# Mutating a minibinder against YneA

The target is the cell division suppressor protein YneA from Priestia megaterium.

Target sequence: MQQFLHSMKHYAIFFAVIAALTYVLTLVLGADKVDLDKYSTVTITKGDTLWELSNKYHNHHHLTTNEFVKWVEDVNDLNSDTAQSLSPGDKLYIPVLKKELHNQVAIEQ

Starting binder sequence: PPPPPMSEEEWDDYIAEELEEALAEEEEEEDPDVVEIRKALLMMIYKRRIIRMLLKFALEAGSPLLLFAVYYIIANN

Here is the predicted structure of the unmutated complex.
Amino acid sequence: MQQFLHSMKHYAIFFAVIAALTYVLTLVLGADKVDLDKYSTVTITKGDTLWELSNKYHNHHHLTTNEFVKWVEDVNDLNSDTAQSLSPGDKLYIPVLKKELHNQVAIEQ
Amino acid sequence: PPPPPMSEEEWDDYIAEELEEALAEEEEEEDPDVVEIRKALLMMIYKRRIIRMLLKFALEAGSPLLLFAVYYIIANN
């Protein structure tokens, strides 16, 4: 009886430590969320690539092409599995502020 | 479009190193918006590294409890 209760205390402490660490890591990893409201979206057309989008918005994002592509992949949850499922009409966030895109539209017109 | 010539983990490491170097050069007062974007990208890469390490550890330990803990972290992030 006492041996069983002693072992249960060790398991209880171990589970409590794991739960606490899991909770703390969940909070820490979730602390720096991107504010998507300030970033522009683009609608995917047939044949578009992220590299072509980087070139199109080159004057507005000020990133390297590699940084642009990686940001778009990470923010929009694109990876090797989901990147191959892009469909025309899908909307993606890009690392271009809405204020930058507003200025571009006014200039081009 | 051609895929990157390296694994996703190697790609993440390459971009993270590039971002760390760019952010270390803040003496010139770069555009705060660009700095914010680079910091966010770097944090997303670091988060992915941490989750990968936790998953590898849980799999090597063969512990269902640890695998569930990793799943909980992924599901809430």

All structures and binding outcomes here are computed predictions, not measurements.

## Trial 1: Glu21Arg, Ala40Glu

The binder mutations Glu21Arg and Ala40Glu are together neither favored nor disfavored by the calculation. Position 21, in helix 1, has no stable target contact with either side chain. In helix 2, Ala40 only grazes target Val34, whereas the longer glutamate hydrogen-bonds to target Tyr39. Other packing is lost, including binder Trp11 against target Lys70, which may offset the gain. The starting design remains the parent, the design on which the next mutations are made.

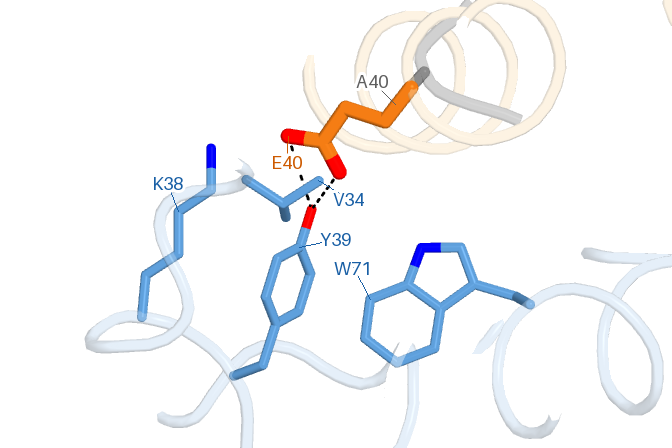
Ala40Glu, with the old side chain in gray, the new one in orange, and target Val34, Lys38, Tyr39 and Trp71 in blue. Each close-up shows one of several predicted models, with close polar atoms joined by dashes; the text counts only contacts that most of the models share.

## Trial 2: Trp11Asn, Lys47Leu, Ile50Phe

Combining Trp11Asn, Lys47Leu and Ile50Phe is strongly disfavored. In the parent, Trp11 rests against target Asn66 and Lys70, while Lys47 and, more faintly, Ile50 touch target Leu29. The mutant cannot be placed reliably on the target, so there are no new contacts to interpret, and no single mutation can be blamed. All three are discarded.

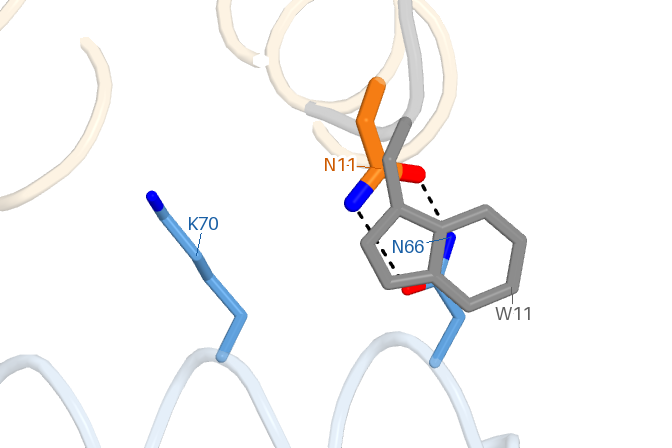
Trp11Asn beside target Asn66 and Lys70.

## Trial 3: Ile50Val, Leu66Met

Ile50Val with Leu66Met makes little difference to the calculation. The shorter valine gives up a marginal contact with target Leu29. In helix 3, Met66 lies against target Phe14 where leucine met target Ile18, plausibly an even exchange of hydrophobic partners. The parent is unchanged.

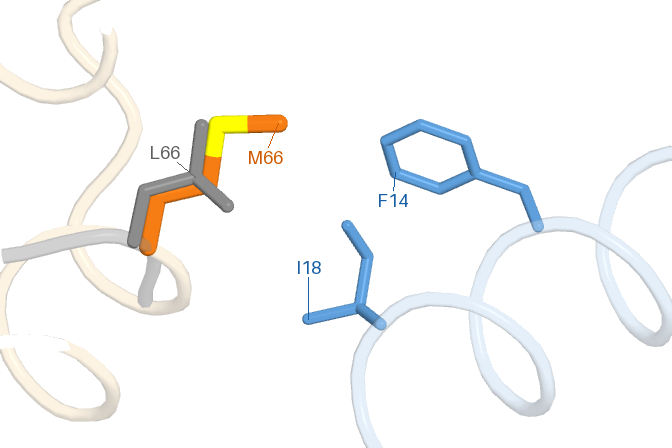
Leu66Met with target Phe14 and Ile18.

## Trial 4: Pro1Val, Ala40Val, Met44Trp

Pro1Val, Ala40Val and Met44Trp are slightly disfavored as a set. Both valines add packing, Val1 against target Thr49 and Trp51, and Val40 against target Val34. Trp44, however, touches only target Asp74, where methionine also reached Val75. The binder shifts, and its Arg38 loses a salt bridge to target Glu67. The bulky indole may be hard to accommodate, though this trial does not isolate it. None is kept.

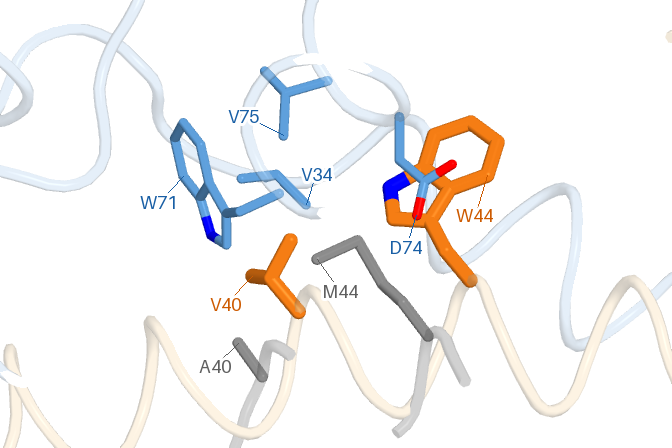
Met44Trp and Ala40Val among target Val34, Trp71, Asp74 and Val75.

## Trial 5: Trp11Leu, Ile15Leu

With Trp11Leu and Ile15Leu, the calculation shows no preference between mutant and parent. Leu11 gives up most of tryptophan's packing against target Asn66 and Lys70. One helical turn along, Leu15 touches both residues, where isoleucine touched only Asn66, so helix 1 still covers this patch. The parent stays.

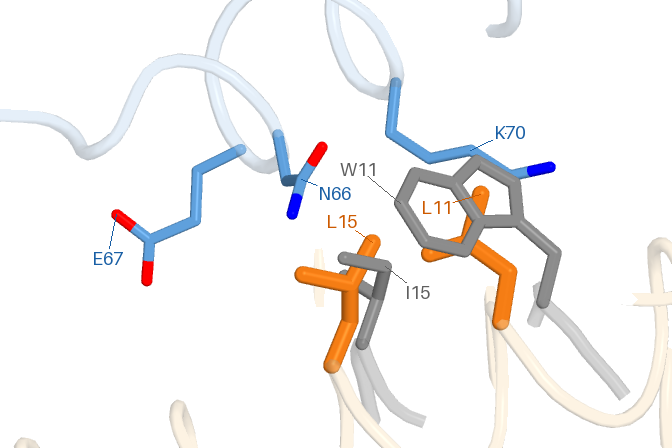
Ile15Leu and Trp11Leu opposite target Asn66, Glu67 and Lys70.

## Trial 6: Ile37Met, Arg38Asn

The pair Ile37Met and Arg38Asn is disfavored by the calculation. Ile37 sits among target Tyr39, Leu63 and Pro95, and methionine loses the Leu63 contact. Arg38 forms a salt bridge with target Glu67, whereas the short, neutral asparagine merely brushes target His62 and Leu63. Either loss could matter, and both mutations are dropped.

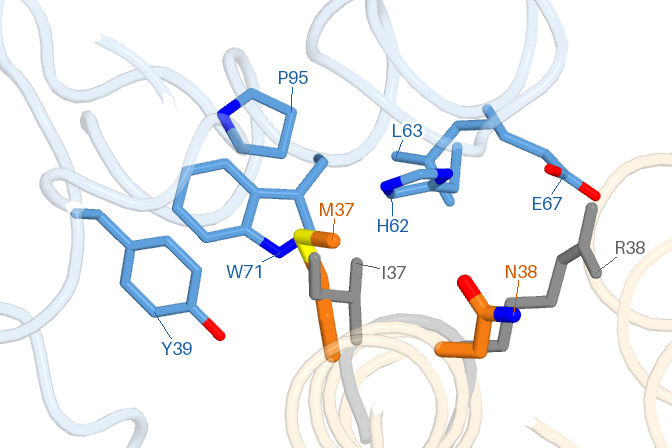
Ile37Met and Arg38Asn with target Tyr39, His62, Leu63, Glu67, Trp71 and Pro95.

## Trial 7: Met44Asn

Met44Asn comes out level with the parent and is not adopted. Methionine lies across target Asp74 and Val75, while asparagine scarcely reaches Asp74. Meanwhile, binder Pro2, Pro4 and Trp11 gain contact with target Trp51. Either this compensates, or methionine's packing contributes little.

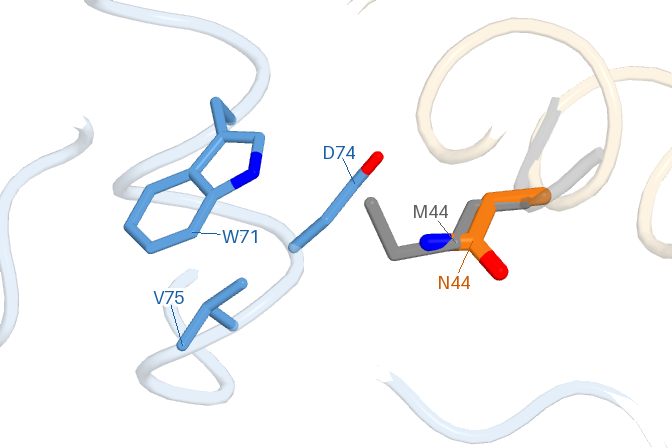
Met44Asn near target Trp71, Asp74 and Val75.

## Trial 8: Pro2Met, Tyr14Leu

Introducing Pro2Met and Tyr14Leu is neither favored nor disfavored. Pro2 only skims target Trp51, as Tyr14 does target Asn66, and neither replacement holds a lasting contact. Both positions appear peripheral, with little to lose. The parent is retained.

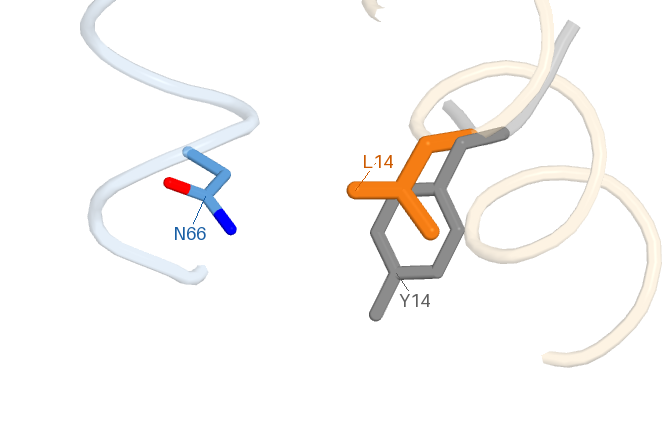
Tyr14Leu alongside target Asn66.

## Trial 9: Trp11Ser

Trp11Ser alone is neutral in the calculation. Serine is too small to reproduce the packing against target Asn66 and Lys70, keeping just a glancing contact with the lysine. Elsewhere, binder Arg38 loses its salt bridge to target Glu67, while binder Ile15 gains packing there. The parent keeps Trp11, but the result suggests that even a large interface residue can be dispensable.

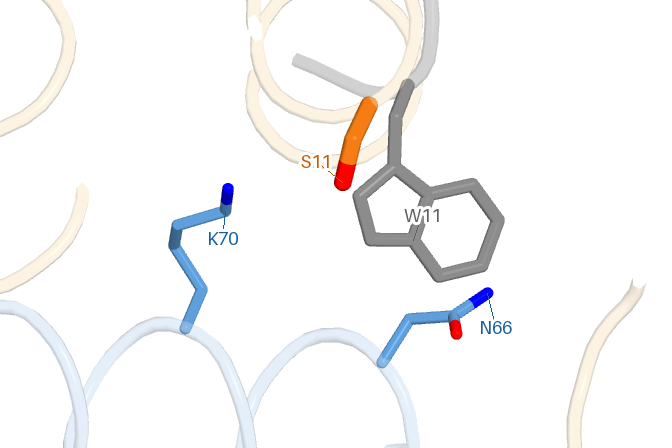
Trp11Ser next to target Asn66 and Lys70.

## Trial 10: Val34Tyr, Leu65Trp

Val34Tyr and Leu65Trp in the binder leave the prediction essentially unchanged. Tyrosine keeps valine's contact with target His62, reaches target Leu97 and hydrogen-bonds to target Glu100. Trp65 retains target Phe15 but loses Ile18. Binder Ile37 also parts from target Pro95, and the salt bridge from binder Arg38 disappears, so gains and losses may cancel. Neither mutation is carried forward.

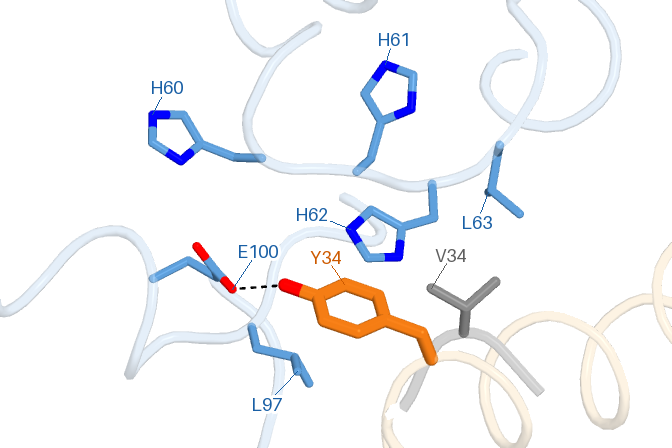
Binder Val34Tyr with target His60, His61, His62, Leu63, Leu97 and Glu100.

## Trial 11: Arg38Asn

On its own, Arg38Asn is disfavored and is rejected. The salt bridge to target Glu67 gives way to a faint contact with target Leu63, and binder Asp33 loses its salt bridge to target Lys99. This mutation could therefore account for trial 6. Yet trials 9 and 10 lose the Glu67 bridge without penalty, so arginine probably offers more than that pairing, perhaps through its length or its positive charge near an acidic residue.

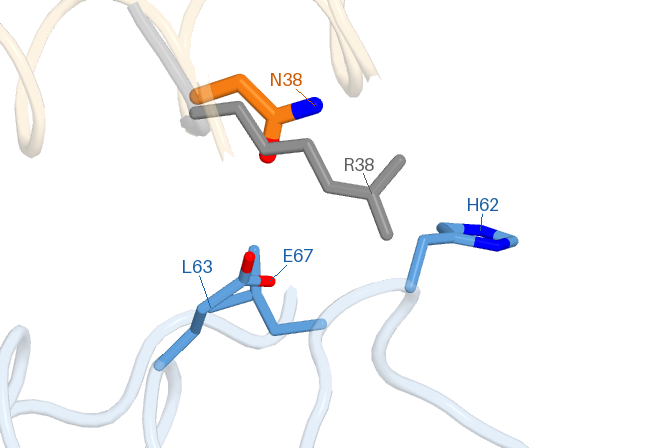
Arg38Asn facing target His62, Leu63 and Glu67.

## Trial 12: Ala40Glu, Leu59Lys, Leu65Ala

Together, Ala40Glu, Leu59Lys and Leu65Ala are favored by the calculation, and this design becomes the parent. Where alanine hardly reached the target, Glu40 lies against target Val34 and Tyr39 and hydrogen-bonds to the tyrosine. Position 59 has no stable contact before or after, and Ala65 surrenders most of leucine's packing against target Phe15 and Ile18. Glu40 supplies the visible gain, but it also appears in the neutral trial 1, so the accompanying mutations probably matter.

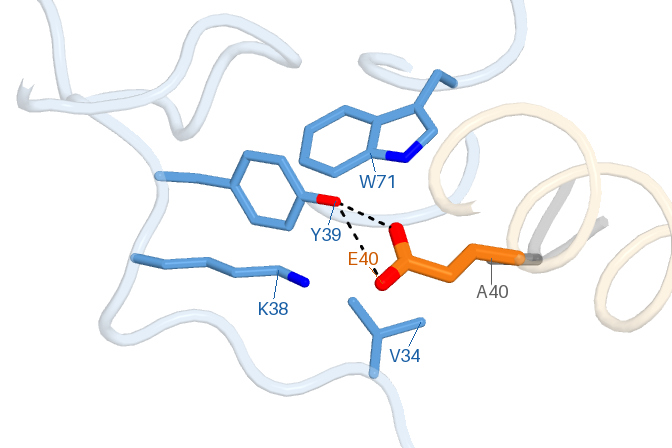
Ala40Glu amid target Val34, Lys38, Tyr39 and Trp71.

## Trial 13: Glu8Leu, Met44Trp

Adding Glu8Leu and Met44Trp is disfavored. Leu8 firms up a weak contact with target Asn79, and Trp44 spreads over target Val34, Trp71, Asp74 and Val75. However, binder Glu40, Leu54 and Tyr72 lose their packing against target Tyr39, Leu25 and Thr22, respectively. As in trial 4, a large ring here may disturb the fit elsewhere, although it is again not tested alone. The parent stands.

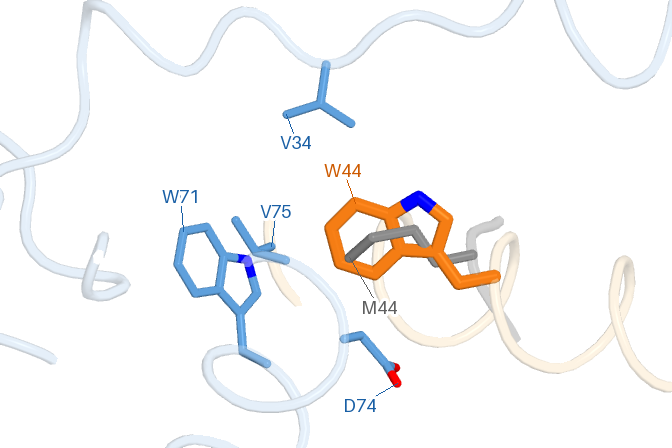
Met44Trp with target Val34, Trp71, Asp74 and Val75.

## Trial 14: Ile15Met

Ile15Met is slightly favored and passes into the parent. Isoleucine, which in this background touches target Asn66 and Lys70, gives way to a methionine that also reaches target Glu67. A flexible, unbranched side chain may fit better along the carbon portions of these polar residues. Binder Arg38 and Ile45 also gain packing against target Glu67 and Lys70, respectively.

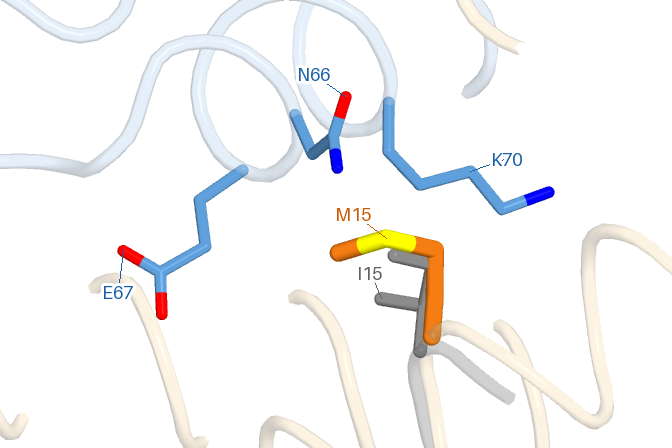
Ile15Met beside target Asn66, Glu67 and Lys70.

## Trial 15: Trp11Arg, Glu40Ala

When Trp11Arg is paired with Glu40Ala, the calculation disfavors the result. The parent's Trp11 rests on target Asn66 and Lys70 and now hydrogen-bonds to target Glu73. Arginine forms a salt bridge with that glutamate, but loses the packing and brings positive charge close to the lysine. Reverting to Ala40 removes the hydrogen bond and packing with target Tyr39. This fits a useful role for Glu40, though charge repulsion could also contribute. Both mutations are set aside.

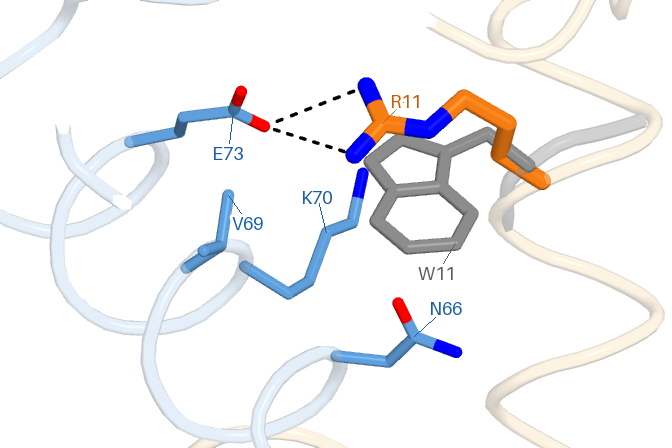
Trp11Arg among target Asn66, Val69, Lys70 and Glu73.

## Trial 16: Pro1Gly, Arg49Met

Pro1Gly with Arg49Met is favored by the calculation, and both are kept. Pro1 only grazes target Trp51, whereas Gly1 makes a backbone hydrogen bond to it, perhaps helped by glycine's flexibility. Position 49 has no persistent target contact in either form, although nearby binder Ile51 gains packing against target Leu29. The benefit cannot be assigned to either mutation alone.

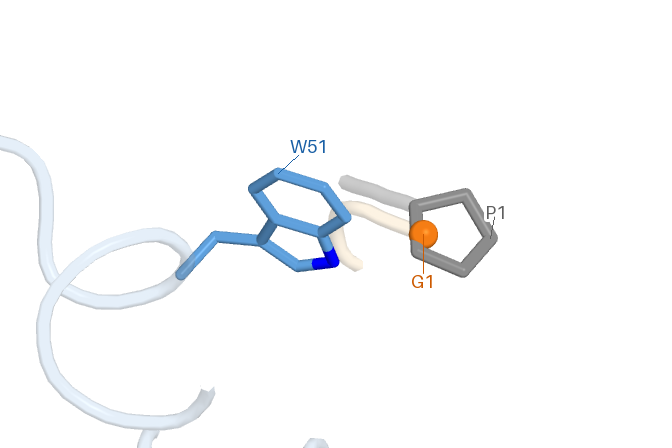
Pro1Gly next to target Trp51.

## The final design

The best design is the one from trial 16, carrying Pro1Gly, Ile15Met, Ala40Glu, Arg49Met, Leu59Lys and Leu65Ala. The calculation strongly favors it over the starting design, and its interface is predicted with moderate confidence.

Final binder sequence: GPPPPMSEEEWDDYMAEELEEALAEEEEEEDPDVVEIRKELLMMIYKRMIIRMLLKFAKEAGSPALLFAVYYIIANN

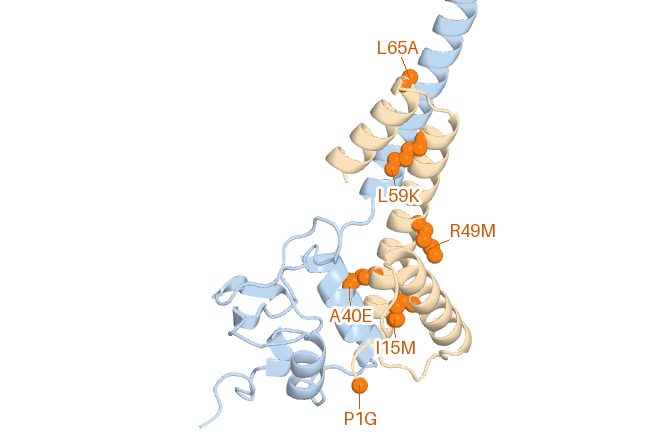
The final complex, with the target in pale blue, the binder in pale orange and side chains that differ from the start as orange spheres.

## What the predictions favor against YneA

Binder helix 2 carries much of the modelled interface. The clearest preference is for arginine over asparagine at position 38, opposite target Glu67. Glutamate at 40, hydrogen-bonded to target Tyr39, also appears useful, though the evidence comes from combined mutations. Beside them, hydrophobic Ile37 sits against target Tyr39, Leu63 and Pro95, and Leu41 against target Trp71. Binder Asp33, Glu36 and Arg48 pair with target Lys99, Lys38 and Asp74, respectively, although no trial mutates them.

In helix 1, the predictions slightly favor methionine at 15, lying across target Asn66, Glu67 and Lys70, while position 11 tolerates serine or leucine in the starting background. Helix 3 presents Leu66, Ala69, Tyr72 and Ile73 to the largely nonpolar target stretch containing Ile18, Thr22 and Leu25. At the binder's N-terminus, glycine is favored in combination with Met49.

The changes to avoid are a short, neutral residue at binder position 38 and, less certainly, tryptophan at 44, arginine at 11 near target Lys70, and the combination of Trp11Asn, Lys47Leu and Ile50Phe. Extra local contact is not enough to improve predicted binding, so judge each side chain by what happens across the whole interface.